A nanobody on the helical face of FliT

The site considered here posed a mixed chemical problem. It was a face built mostly from helices, where greasy side chains formed shallow patches and acidic ones stood close by, with a polar loop at one edge. A binder had to cover the grease without leaving charges badly matched. The target was FliT, a flagellar protein from Bacillaceae, and the binder was a nanobody. Every structure and every effect described here was computed by a structure prediction model, whose interface score stood in for binding, and nothing was confirmed by experiment.

Target, FliT: MMKRIDALHQMHVITNQIARSLEGLKPSMDDNEQSDLDGINHIISRREETIKLLDEALKEEGNDWSPDEQHLLEQLSGLEETIQPKLSELYAAFSDQMRRLQQGKSAAGKYKAHSYTDGAFFDQRK
Starting nanobody: QVQLVESGGGLVQAGGSLRLSCGASGTISRVLMQGWYRQASGKQRELVASIYSNGSQNYADSVKGRFTISRDNAKNTVYLQMNSLKPEDTAVYYCKALVLSVRYLADYWGQGTQVTVSS

In silico complex, binder last:
Amino acid sequence: MMKRIDALHQMHVITNQIARSLEGLKPSMDDNEQSDLDGINHIISRREETIKLLDEALKEEGNDWSPDEQHLLEQLSGLEETIQPKLSELYAAFSDQMRRLQQGKSAAGKYKAHSYTDGAFFDQRK
Amino acid sequence: QVQLVESGGGLVQAGGSLRLSCGASGTISRVLMQGWYRQASGKQRELVASIYSNGSQNYADSVKGRFTISRDNAKNTVYLQMNSLKPEDTAVYYCKALVLSVRYLADYWGQGTQVTVSS
């Protein structure tokens, strides 16, 4: 069982990796290599797994945040603010790509992208 | 899909007090921390106060001793009590929530409320 502090550290590492990978993308999604897009999807999936571990740690340890954990939460909040616009852009492009593939490959199978319709990726910032 | 709505801003004389409220609605899983930020005209947005889910609080040096952040869990509402207001406190005040959902960690922001402190 991963401890709360370790899950927060892993969240910080993975979120930084997402931020760096997003900085490496070309503005038009069609101009990026599929292997680069697959790599970012892999890191996003790792973060989703870490979020589950954090949720389990909160169930076990509760929410009595230490000063170090509070600092990590502030850092995560700042990172999330910086990456959310680009993640929303990326998800929109993946959803559109998945729709086109389903229209052209209905007999051959499906390519799946992650859904962000329930998350903050479509949240507008002021 | 959390919505934050600020209220309680307005015009107040220097030395006066205001209480800002930030109500949260929508599907709320787990709020890890909430905060108040402010942005004066022509300046960068700055943190004013934070409150964590365990009740721990943090304050910017410029407001310590004058402002108090608090939370009413039953109403899903965060407050900022602002006392001994100065013209330098004039700004748009925004609330923020860091929310852990089943698969996402996300920031939510309110639309802001204007606070104007006259001399």

Residues were numbered sequentially along each chain, so nanobody numbers may differ from standard antibody schemes. In the starting model, the binder's CDR3 laid L98, L100 and L105 over greasy target side chains, while K96 and D107 hydrogen-bonded to the target's S77. CDR1 placed L32 against W65 and L73, and paired R30 with D55. CDR2 reached the loop at N63, D64 and W65, and Y52 met E74. Each step changed the template, meaning the best design so far.

Step 1. The substitutions were S53G/Y108H, and their predicted outcome for engagement of the target was a loss. In the template, S53 in CDR2 hydrogen-bonded to the target's N63 and W65; G53 kept only faint contact with them. Y108, late in CDR3, had touched the target lightly, and H108 had no steady contact. Glycine has no side chain to offer a hydrogen bond, which may explain part of the loss, but the two changes were not separated. The template stayed as it was.

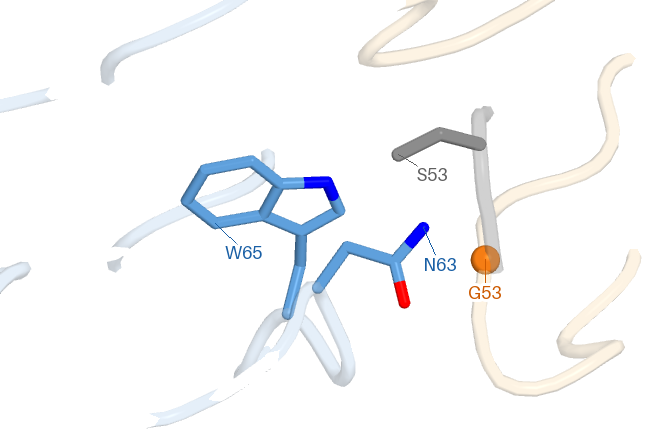
Close-up of S53G near the target's N63 and W65, with the old side chain in gray, the new one in orange and the target's residues in blue. These views use one predicted model apiece and draw its polar contacts as dashes; the text goes by what most predictions agree on, which may be fewer bonds.

Step 2. Introducing D107H was predicted to lower binding to the target. D107, near the end of CDR3, had hydrogen-bonded to the target's S77 while sitting close to E81, a like charge. H107 gave up S77, lay against E80 and E81, and hydrogen-bonded to Q84, while the binder's K96 gained a salt bridge with E81. On paper that looks like a fair exchange, so the contacts do not explain the loss. The template was kept.

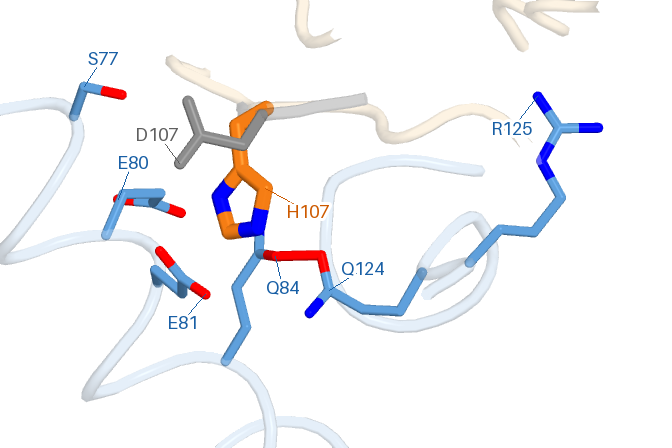
Close-up of D107H with the target's S77, E80, E81 and Q84.

Step 3. It was the L100S variant whose binding was assessed here, and that binding was predicted to be far weaker than the template's. L100, in the middle of CDR3, had covered I51, L54 and D55 on the target. The model could not place S100 with any confidence. A likely reason is that serine is too small and too polar to replace leucine over a greasy patch. L100 remained in the template.

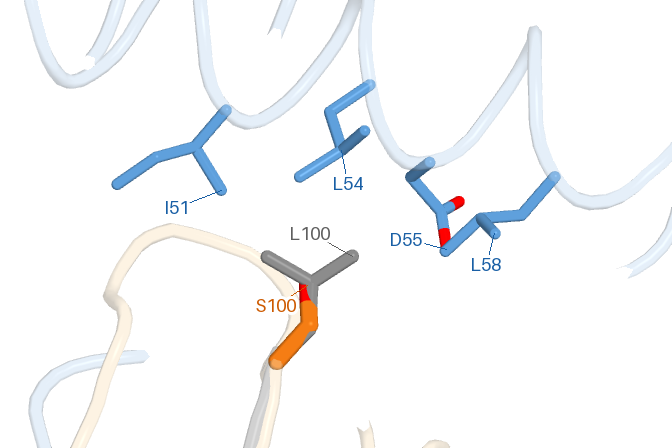
Close-up of L100S with the target's I51, L54, D55 and L58.

Step 4. For S53Q/L100F, the predicted outcome for engagement of the target was a loss. S53 had held N63 and W65 through hydrogen bonds, and L100 had covered I51, L54 and D55. Neither Q53 nor F100 settled into a reliable position in the model. Both new side chains are larger than the old ones, so crowding is a possible cause, though the pair cannot say which change mattered more. Neither was carried forward.

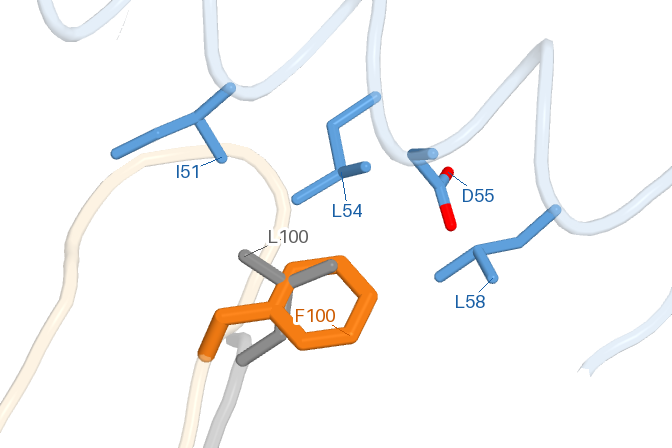
Close-up of L100F with the target's I51, L54, D55 and L58.

Step 5. Introducing L32F was predicted to lower binding to the target by a large margin. L32, in CDR1, had rested against the target's W65 and L73. The placement of F32 was uncertain, so its new contacts cannot be read. Since phenylalanine is also greasy, the trouble was probably its size or shape rather than a lack of greasiness. The template kept L32.

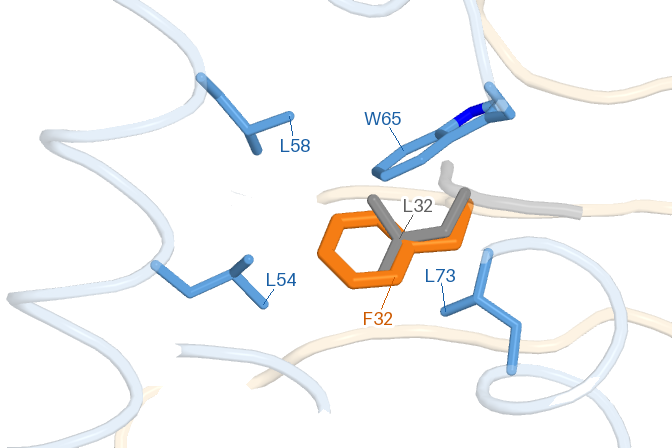
Close-up of L32F with the target's L54, L58, W65 and L73.

Step 6. Next came the S53R/Y108M variant, and its binding was predicted to be weaker than the template's. S53 had hydrogen-bonded to N63 and W65, while Y108 had made only light contact around G119, A120 and D123 of the target. Neither R53 nor M108 was positioned with confidence. Arginine is much longer than serine and may not have fitted the same spot, but the model does not isolate it from Y108M. The template did not change.

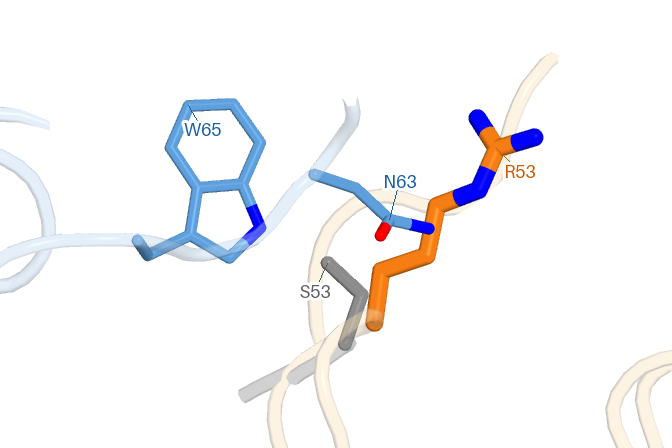
Close-up of S53R near the target's N63 and W65.

Step 7. The predicted outcome of L98S/L100N for engagement of the target was a large loss. Both leucines sat in CDR3, L98 against the target's L73 and S77, L100 over I51, L54 and D55. Their polar replacements had no dependable position. Losing greasy cover is the natural inference, and L100S had already been costly by itself, so the share owed to L98S remains unknown. Both leucines stayed.

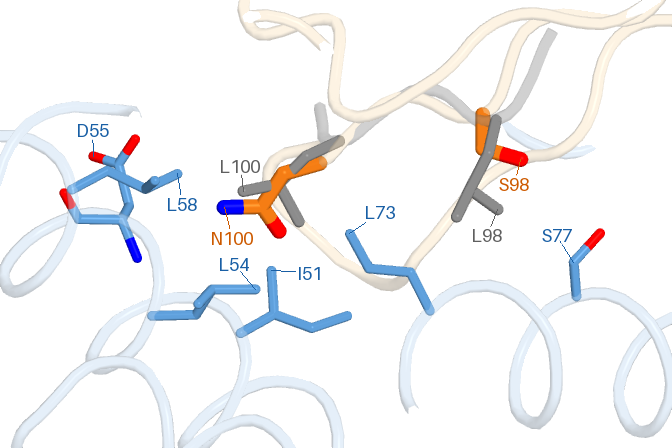
Close-up of L98S and L100N with the target's I51, L54, D55, L58, L73 and S77.

Step 8. Introducing L32V/L100A was predicted to lower binding to the target, again by a large margin. L32 had touched W65 and L73, and L100 had covered I51, L54 and D55. The model was unsure where V32 and A100 lay. Both replacements are greasy but smaller, which suggests that too little surface was covered, though the two effects cannot be split. The template was unchanged.

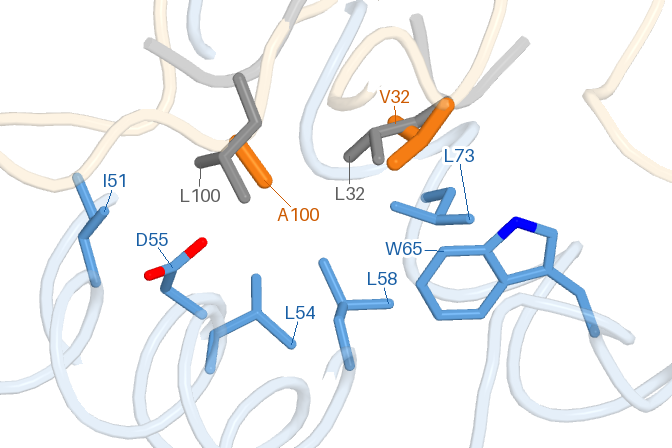
Close-up of L32V and L100A with the target's I51, L54, D55, L58, W65 and L73.

Step 9. It was the S53D/L105F variant whose binding was assessed here, and that binding was predicted to be stronger than the template's. D53 kept the hydrogen bonds to N63 and W65 that S53 had made. L105, in CDR3, had touched the target's M11 and L76; F105 also reached I51, L54 and L73, and its backbone hydrogen-bonded to R47. Elsewhere, L32 and M33 let go of L73, and N54 exchanged its hydrogen bond to D64 for one to the backbone of N63. The larger aromatic ring probably helped by covering more grease, but the pair was not separated. D53 and F105 entered the template.

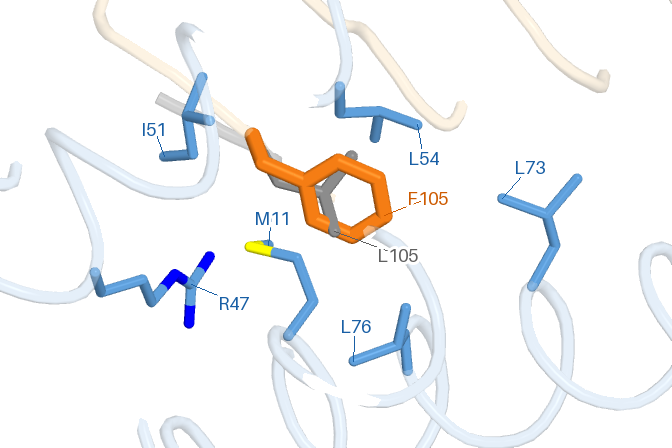
Close-up of L105F with the target's M11, R47, I51, L54, L73 and L76.

Step 10. For Y52F, the predicted outcome for engagement of the target was no real change. In this template Y52, in CDR2, lay against W65, Q70 and L73 and hydrogen-bonded to E74 and to the backbone of Q70. F52 kept the broad contact, E74 included, but lost both hydrogen bonds, while the neighboring S56 gained one to Q70. The aromatic ring seems to have mattered more here than the hydroxyl. Y52 stayed in the template.

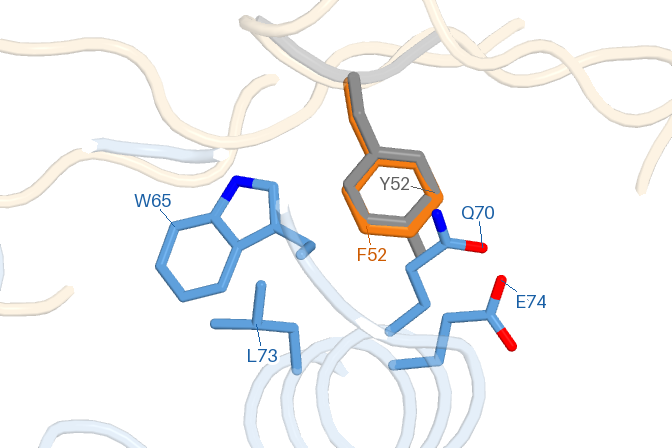
Close-up of Y52F with the target's W65, Q70, L73 and E74.

Step 11. Introducing R30Y/F105L was predicted to lower binding to the target. Y30, in CDR1, kept R30's contact with L58 and added a hydrogen bond to N63. L105 fell back to M11 and L76, giving up I51, L54, L73 and the backbone hydrogen bond to R47. The smaller side chain at 105 is the likelier culprit, since position 30 lost no listed contact, but no variant tested either change alone. R30 and F105 were retained.

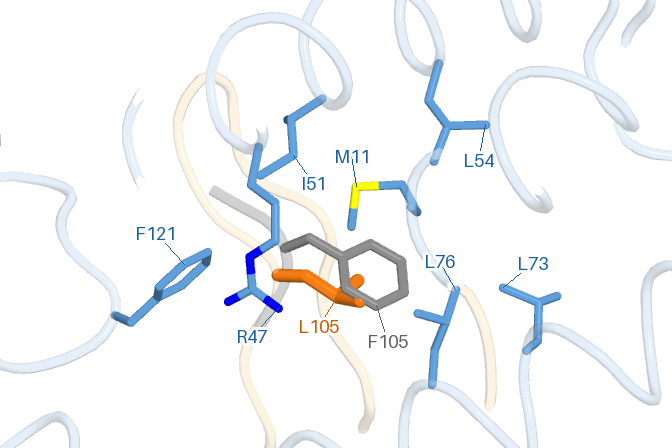
Close-up of F105L with the target's M11, R47, I51, L54, L73 and L76.

Step 12. The D107V variant was assessed next, and its binding was predicted to be stronger than the template's. D107 had hydrogen-bonded to the target's S77. V107 lost that bond but touched S77 and E80, and its backbone hydrogen-bonded to Q84; W109 also gained a hydrogen bond to E81. Removing a negative charge near E80 and E81 may have helped, yet D107H had removed it too, in an earlier template, and fared worse. A compact, greasy side chain therefore seems to be part of the answer. V107 joined the template.

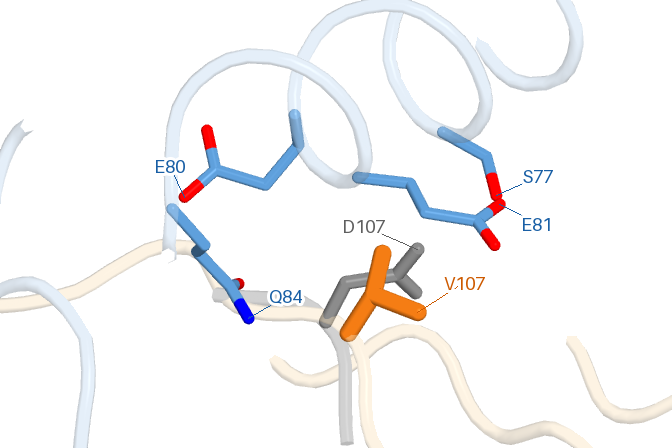
Close-up of D107V with the target's S77, E80, E81 and Q84.

Step 13. The predicted outcome of T27V for engagement of the target was no real change. Residue 27, in CDR1, had no steady contact with the target as threonine, and none as valine. With nothing touching, little effect would be expected. T27 stayed.

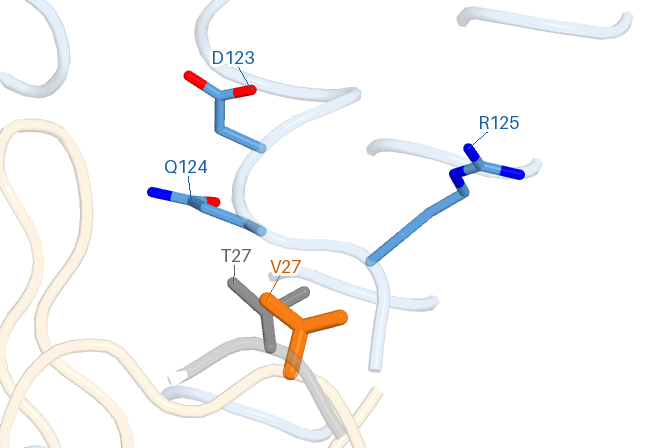
Close-up of T27V, with the target's D123, Q124 and R125 drawn.

Step 14. Introducing S29H/L100I was predicted to leave binding to the target about the same. Position 29, in CDR1, made no steady contact before or after. In this template L100 touched only L54, whereas I100 reached I51, L54, D55 and L58. L32 regained W65, but D53 lost its hydrogen bond to N63. Isoleucine matches leucine closely in size and greasiness, which fits the small effect. The template kept S29 and L100.

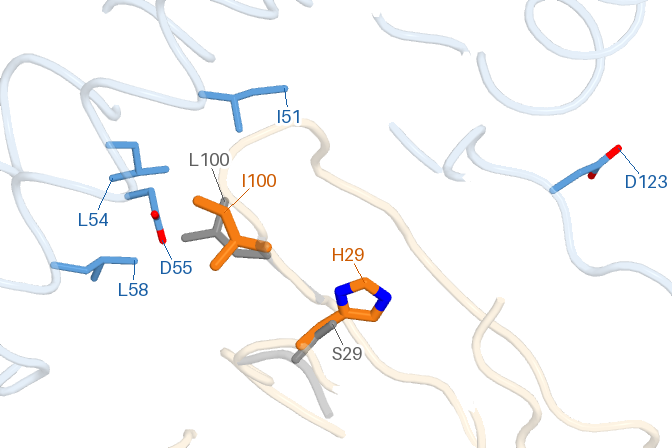
Close-up of S29H and L100I with the target's I51, L54, D55, L58 and D123.

Step 15. It was the Y52F/N58K variant whose binding was assessed here, and that binding was predicted to be stronger than the template's. F52 again lay against W65, Q70, L73 and E74 without Y52's hydrogen bonds. N58, also in CDR2, had only brushed Q70; K58 formed a salt bridge with E74. L98 lost L73, and W109 lost its hydrogen bond to E81. Opposite charges offer a simple reason for the gain, and Y52F alone had been neutral in an earlier template, but N58K was never tried alone. Both substitutions were adopted.

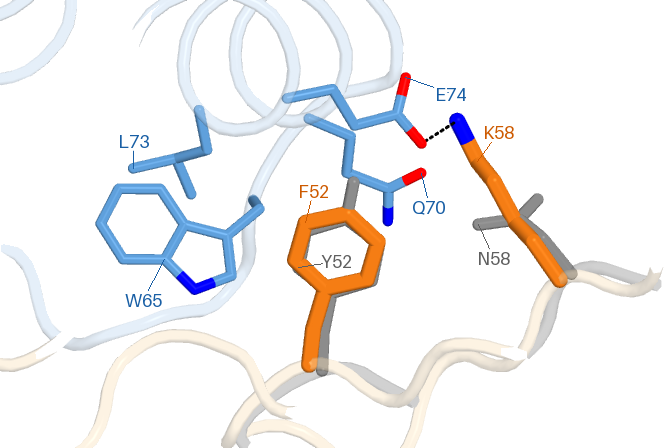
Close-up of Y52F and N58K with the target's W65, Q70, L73 and E74.

That last variant was the best overall. It carried Y52F, S53D, N58K, L105F and D107V, and was predicted to bind far better than the starting nanobody, with an interface the model placed confidently.

Final nanobody: QVQLVESGGGLVQAGGSLRLSCGASGTISRVLMQGWYRQASGKQRELVASIFDNGSQKYADSVKGRFTISRDNAKNTVYLQMNSLKPEDTAVYYCKALVLSVRYFAVYWGQGTQVTVSS

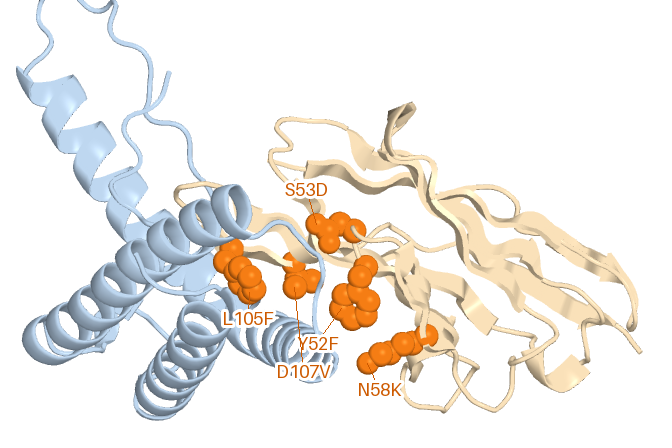
The whole final complex, with the target in pale blue, the binder in pale orange and the side chains that differ from the start as orange spheres.

What does this target want from a binder? The predictions favor a greasy CDR3 core. Position 100 needs leucine or isoleucine: serine was costly alone, and asparagine, alanine and phenylalanine all appeared in losing pairs. Position 105 appears to prefer phenylalanine, which spreads over M11, I51 and L76, although it was never tested alone. At 107, valine suited the acidic edge near E80 better than aspartate did, and histidine is best avoided.

In CDR1, leucine at 32 is the safe choice, since phenylalanine was predicted to be very harmful. In CDR2, position 52 wants an aromatic ring, with or without a hydroxyl. Position 53 wants a short side chain that can hydrogen-bond to N63 and W65; aspartate and serine both did so, while glycine, glutamine and arginine came up only in losing pairs. Lysine at 58 probably earns its place by pairing with E74, just as R30 pairs with D55 and K96 with E81, though neither of those two pairings was tested by itself. Positions 27 and 29 made no steady contact and offered little to gain in the changes tried.